The starting design is a 114-residue nanobody directed against a bacterial glycosyltransferase involved in cell wall biosynthesis. It sits across a surface of strands, loops and helices, which it reaches with all three of its complementarity-determining regions (CDRs). All structures here are computer models, and the effects on binding are predicted from those models rather than measured. Residues are numbered sequentially along each chain, not by an antibody scheme.

Target sequence: MEKTFNIDDPFAFTVCRIEPENNVHLLLQAFSESPKMLLVIVGNWAYSTYGKFLKEKYVNSSSVILHDPIYDQQKLNALRSRCTLYLHGHSCGGTNPSLVEAMYLGLPIAAYDCNFNRETTENHALYFKSAEELNELIHLLNPEKLQFVAQSMKTVADRRYTWKRIAKCYACIL

Starting nanobody sequence: QVQLVESGGGLVQAEGSLRLSCLVSGDTSDVIYMGWYRQAPGKQREFVARISDGGDTGYADSVRGRFTISKDNSKKTLYLQMGSLQPEDTAVYYCRLVGARAYWGQGTQVTVSS

In CDR1, Asp30 lies against target Lys75, Ile32 against target His67, Lys75 and Leu79, and Tyr33 against target Leu38 and Ile65. In CDR2, Arg50 rests on target Ile65, Asp53 hydrogen-bonds to target His67, and Asp56 forms a salt bridge with target Lys55 while touching Val59. In CDR3, Arg96 pairs with target Asp9 but also lies near the positive charge of target Arg82. Each mutant is made from the running best, initially this design, and compared with it.

With lysine in place of Arg101 in CDR3, predicted affinity is essentially unchanged, and the starting design stays. The arginine only grazes target Arg82, so it may have little to lose, although the mutant cannot be placed on the target with confidence.

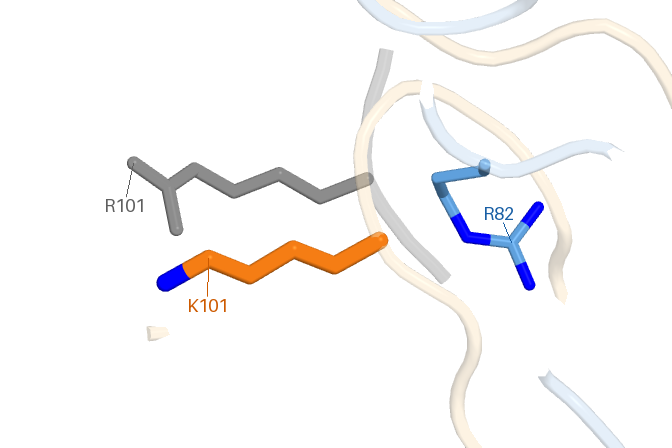
Lysine (orange) in place of Arg101 (gray) near target Arg82 (blue), in the colours used for all close-ups. These views use one predicted model apiece and draw its polar contacts as dashes; the text follows the consensus of the predictions, so the two can differ.

Tyrosine in place of Arg101 comes out behind in the prediction and is dropped. This mutant's pose is also uncertain. Since lysine is tolerated, the position may prefer a flexible, positive side chain to an aromatic ring.

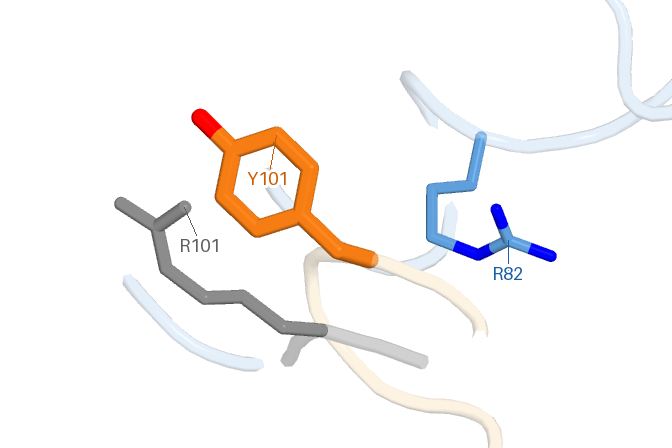
Tyrosine in place of Arg101, with target Arg82.

Valine in place of the neighbouring Ala102 decreases predicted affinity. The alanine makes only marginal contact with target Arg82, and no reliable pose shows what the branched side chain does instead. Alanine is retained.

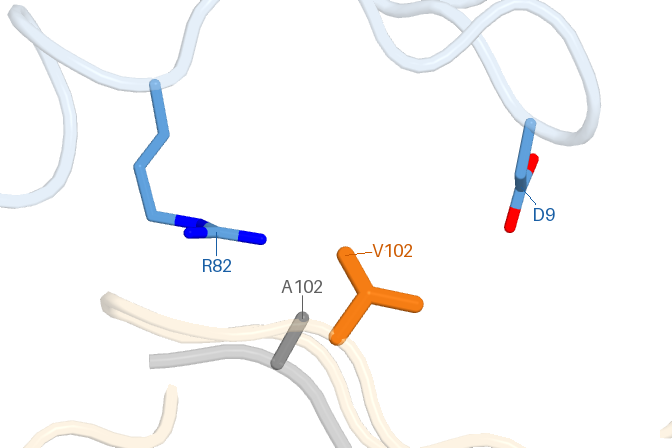
Valine in place of Ala102, with target Asp9 and Arg82.

The mutant with tyrosine in place of Ala102 is expected to be a weaker binder, and its placement is likewise unresolved. Both substitutions add bulk, which suggests that this part of CDR3 has little room to spare.

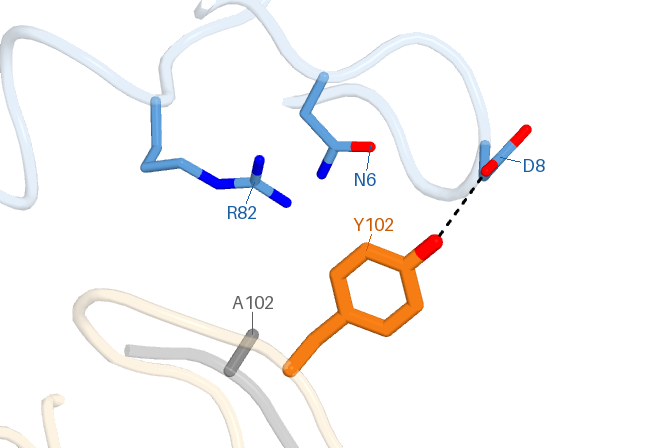
Tyrosine in place of Ala102, with target Asn6, Asp8 and Arg82.

Glutamate in place of Asp56 in CDR2 comes out level in the prediction and is not adopted. The longer acid keeps the salt bridge to target Lys55, but leaves Val59 and approaches the negative charge of target Asp68. Binder Arg101 also comes close to target Arg82. Preserving the salt bridge may be what matters most here.

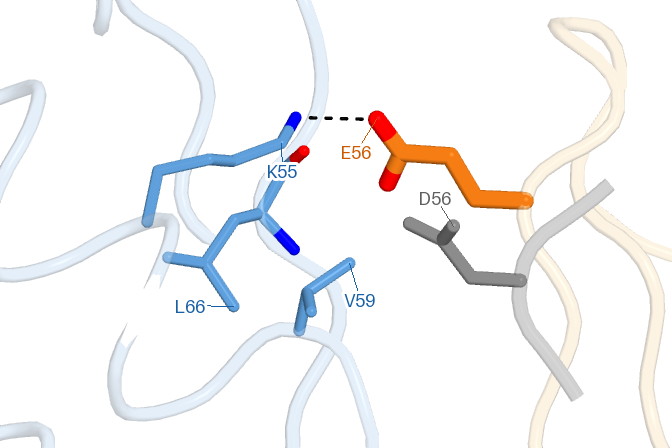
Glutamate in place of Asp56, with target Lys55, Val59 and Leu66.

With asparagine in place of Gly99 in CDR3, predicted affinity decreases, so the glycine stays. It only brushes target Leu79, and the mutant has no dependable pose. Glycine can adopt backbone angles that other residues disfavor, and the loop may rely on this.

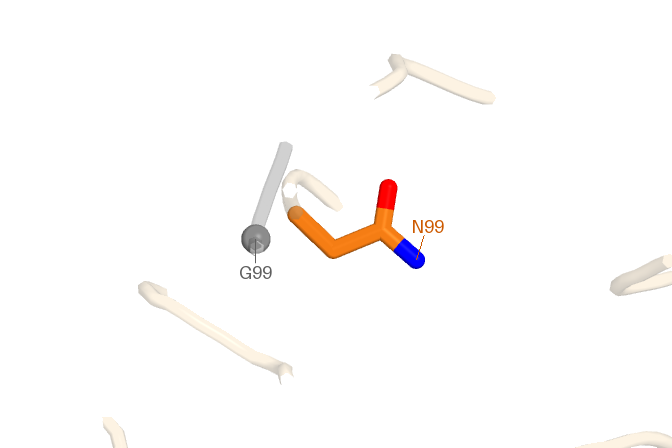
Asparagine in place of Gly99, with no target residue close enough to be drawn.

Tryptophan in place of Val98 in CDR3 increases predicted affinity, and this mutant becomes the running best. The valine has no consistent contact with the target. The tryptophan reaches a hydrophobic patch of target Phe11, Leu38, Val40 and Leu79 and hydrogen-bonds to Asp9, while binder Ala100 settles against target Ala78. The indole probably suits the site because it combines a broad nonpolar face with a hydrogen-bond donor.

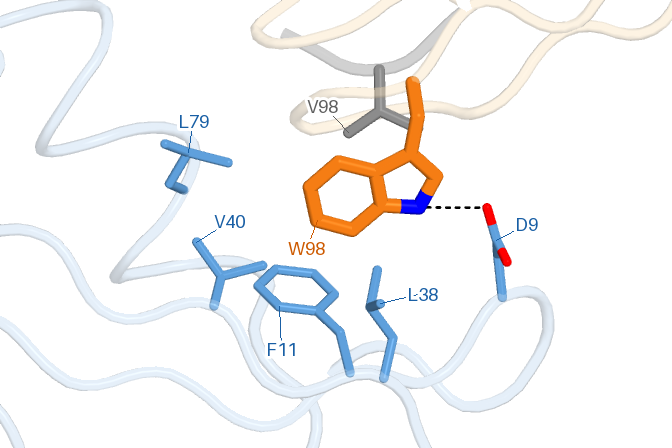
Tryptophan in place of Val98, with target Asp9, Phe11, Leu38, Val40 and Leu79.

Tyrosine in place of Val31 in CDR1 comes out far ahead in the prediction and joins Trp98 in the running best. Both residues make a backbone hydrogen bond to target Lys75, and the ring adds no contact, so the contacts do not explain the gain. An effect on the shape of CDR1 is one possibility.

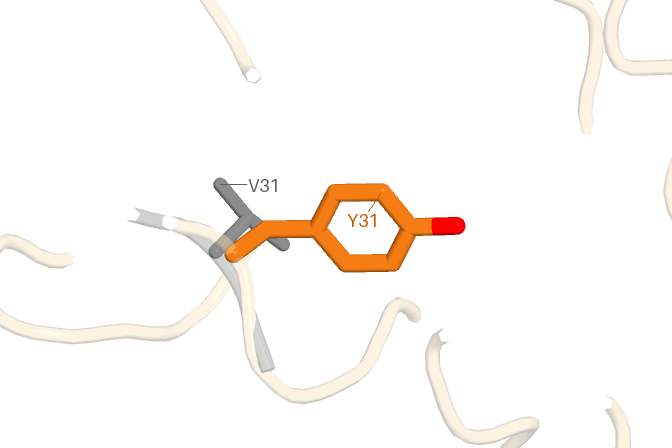
Tyrosine in place of Val31, with no target residue close enough to be drawn.

Asparagine in place of Asp56 sharply decreases predicted affinity and is discarded. The neutral amide escapes the nearby charge of target Asp68 but gives up the salt bridge to Lys55, instead resting on Val59 and hydrogen-bonding to the backbone of Val59 and Ser61. The nanobody shifts. Its Arg50 trades those same backbone partners for target Ser62, and its Phe47 leaves Ser62. New contacts, from binder Asp30 to target Lys75 and from the Gly99 backbone to target Arg82, apparently do not compensate. Taken with the tolerance of glutamate earlier, this suggests that a negative charge here anchors the pose.

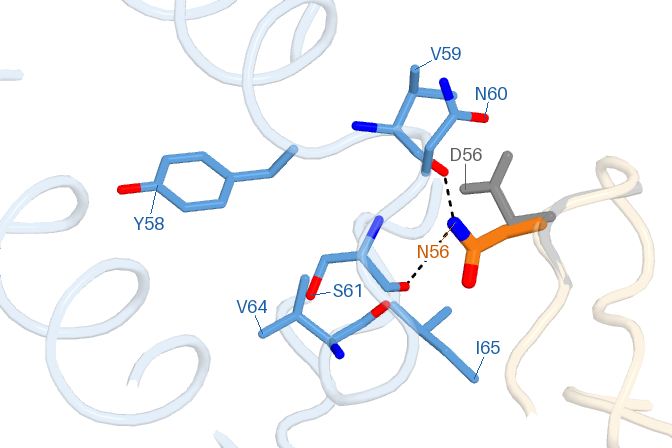
Asparagine in place of Asp56, with the old binder laid onto the new pose and target Tyr58, Val59, Asn60, Ser61, Val64 and Ile65 drawn.

Tyrosine in place of Arg50 in CDR2 is expected to give a much weaker binder and is not kept. In the running best, the arginine lies on target Ile65 and hydrogen-bonds to the backbone of Val59, Ser61 and Val64. The mutant cannot be positioned reliably, but a rigid ring with a single hydroxyl seems a poor substitute for a positive group among backbone carbonyls.

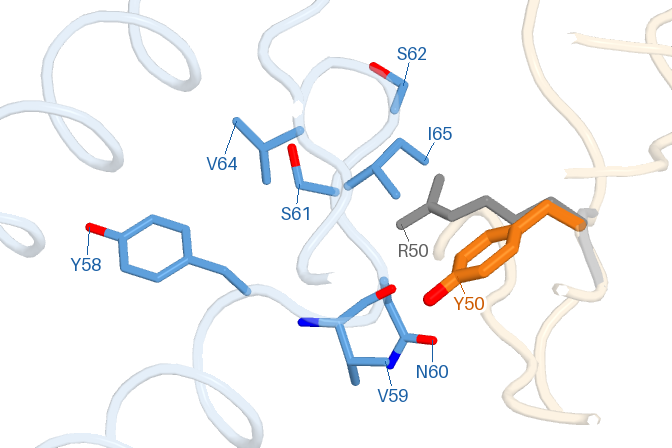
Tyrosine in place of Arg50, laid onto the earlier design's pose, with target Tyr58, Val59, Asn60, Ser61, Ser62, Val64 and Ile65.

Leucine in place of Gly99 comes out far behind in the prediction. The glycine's light contact with target Leu79 might seem to invite a hydrophobic side chain, yet the mutant yields no trustworthy pose. With both a polar and a nonpolar replacement disfavored, glycine is probably needed for its size or flexibility, and it stays.

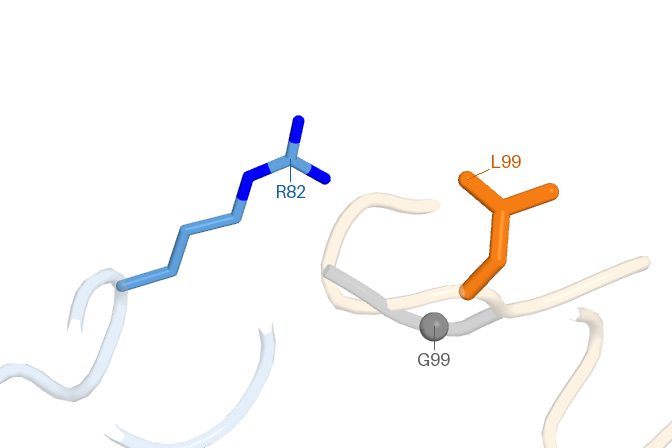
Leucine in place of Gly99, with target Arg82.

With lysine in place of Arg50, predicted affinity increases, and the mutation is carried forward alongside Tyr31 and Trp98. Lysine keeps the hydrogen bonds to the backbone of target Val59, Ser61 and Val64, as well as the contact with Ile65. The differences appear in CDR3. Ala100 exchanges its backbone hydrogen bond to target Arg82 for side-on packing against Phe11 and Arg82, the Ala102 backbone bonds to target Asp9, and Arg101 moves clear of the charge on Arg82. The smaller positive tip may hold the same loop while letting CDR3 seat better.

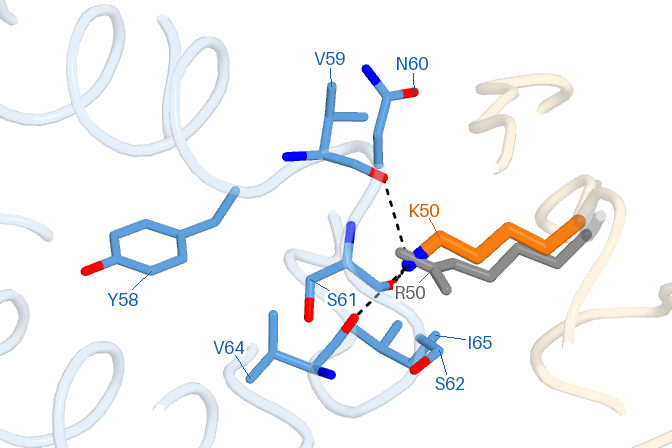
Lysine in place of Arg50, with target Tyr58, Val59, Asn60, Ser61, Ser62, Val64 and Ile65.

Lysine in place of Gly58 in CDR2 causes a large decrease in predicted affinity and is set aside. The glycine only skims target Val59 and Asn60, whereas the new lysine lies on Ser61 and hydrogen-bonds to the backbone of Ser61 and Val64. The pose moves, and binder Lys50 loses its bonds to Val59, Ser61 and Val64. The lysines appear to compete for the same site.

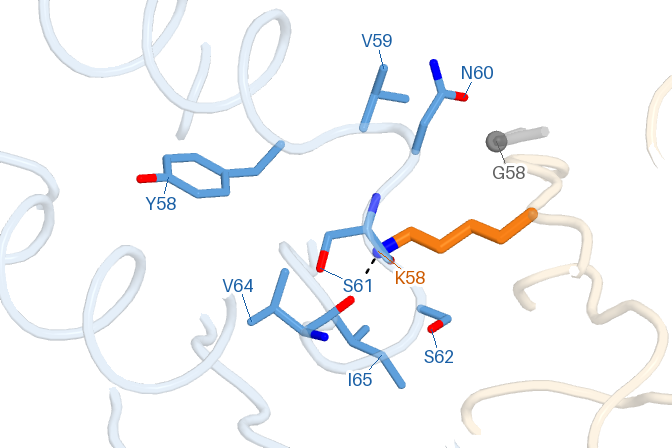
Lysine in place of Gly58, with target Tyr58, Val59, Asn60, Ser61, Ser62, Val64 and Ile65.

Lysine in place of the adjacent Thr57 is expected to bind about as well as the running best, which stands. Threonine grazes target Val59, and lysine grazes Val59 and Asn60. This side chain seems too peripheral to interfere with binder Lys50.

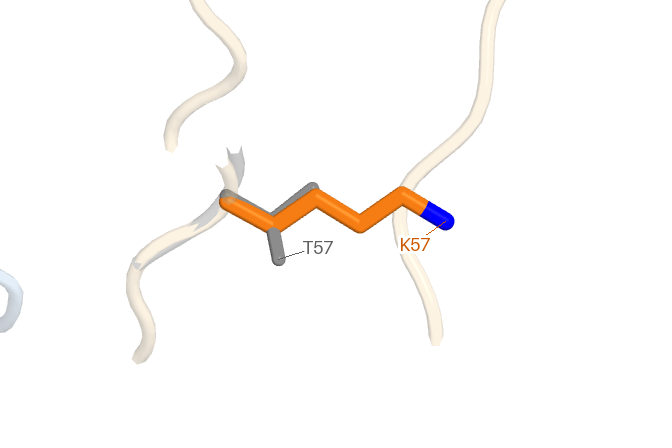
Lysine in place of Thr57, with no target residue close enough to be drawn.

Threonine in place of Ser29 in CDR1 makes no appreciable difference to predicted affinity, and serine is kept. Either residue makes only glancing contact with target Lys75, so the added methyl group probably has nothing to engage.

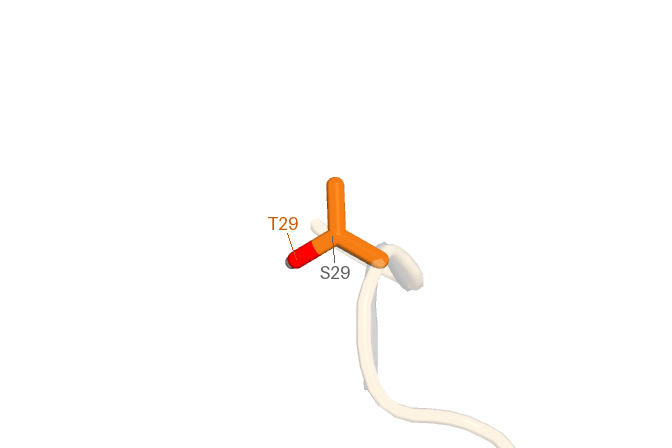
Threonine in place of Ser29, with no target residue close enough to be drawn.

Leucine in place of Ile32 in CDR1 comes out behind in the prediction and is not retained. Both isomers rest on target His67 and Leu79, but the CDR3 changes that accompanied Lys50 are reversed. Ala100 lifts from target Phe11 and Arg82, touching Ala78 and bonding to Arg82 through its backbone instead. Ala102 loses its bond to target Asp9, and Arg101 again nears Arg82. The branching of isoleucine may help CDR3 sit in its preferred position.

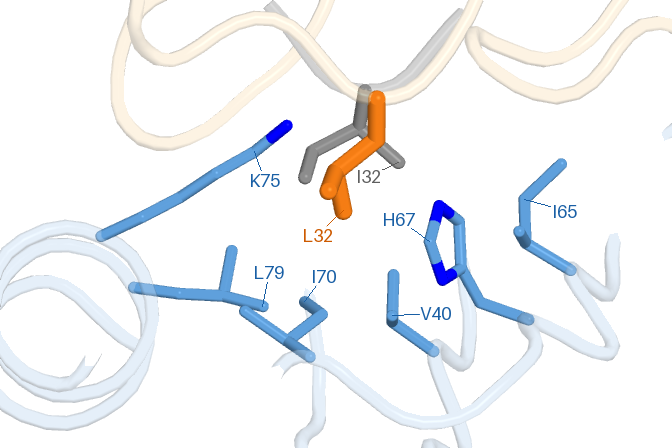
Leucine in place of Ile32, with target Val40, Ile65, His67, Ile70, Lys75 and Leu79.

The best design overall carries Tyr31, Lys50 and Trp98. It is expected to be a much stronger binder than the starting design, and its interface is modelled with confidence.

Final nanobody sequence: QVQLVESGGGLVQAEGSLRLSCLVSGDTSDYIYMGWYRQAPGKQREFVAKISDGGDTGYADSVRGRFTISKDNSKKTLYLQMGSLQPEDTAVYYCRLWGARAYWGQGTQVTVSS

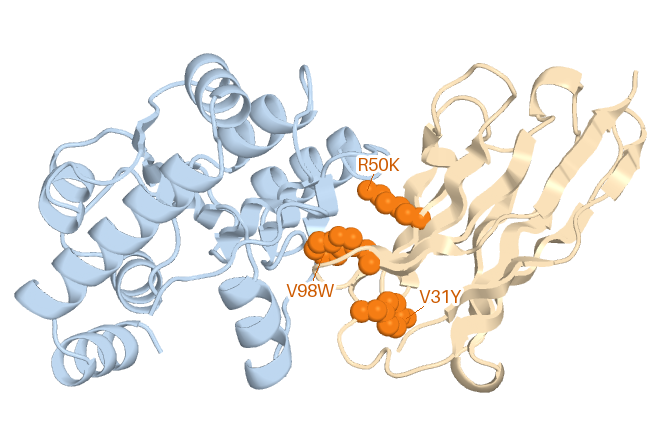
The final complex, with the target in pale blue, the binder in pale orange and the side chains that differ from the start as orange spheres.

For this target, the predictions favor a large aromatic side chain at binder position 98, covering target Phe11, Leu38, Val40 and Leu79. Next to that patch, binder Ile32 rests on target His67 and Leu79, where it is preferred to leucine. Tyrosine is strongly favored over valine at binder position 31, for reasons the contacts leave open. In CDR2, the predictions favor a flexible, positive side chain at position 50, lysine above arginine, to engage the backbone of target Val59, Ser61 and Val64, and an acid at position 56 to pair with target Lys55. Binder Tyr33 on target Ile65 and Asp53 against target His67 and Lys75 also contribute contacts, though neither is varied here.

The predictions disfavor side chains at binder Gly99, added bulk at Ala102, tyrosine at position 50 or 101, loss of the charge at position 56, and a competing lysine at position 58. The peripheral positions 29 and 57 accept the substitutions tried, with no predicted gain.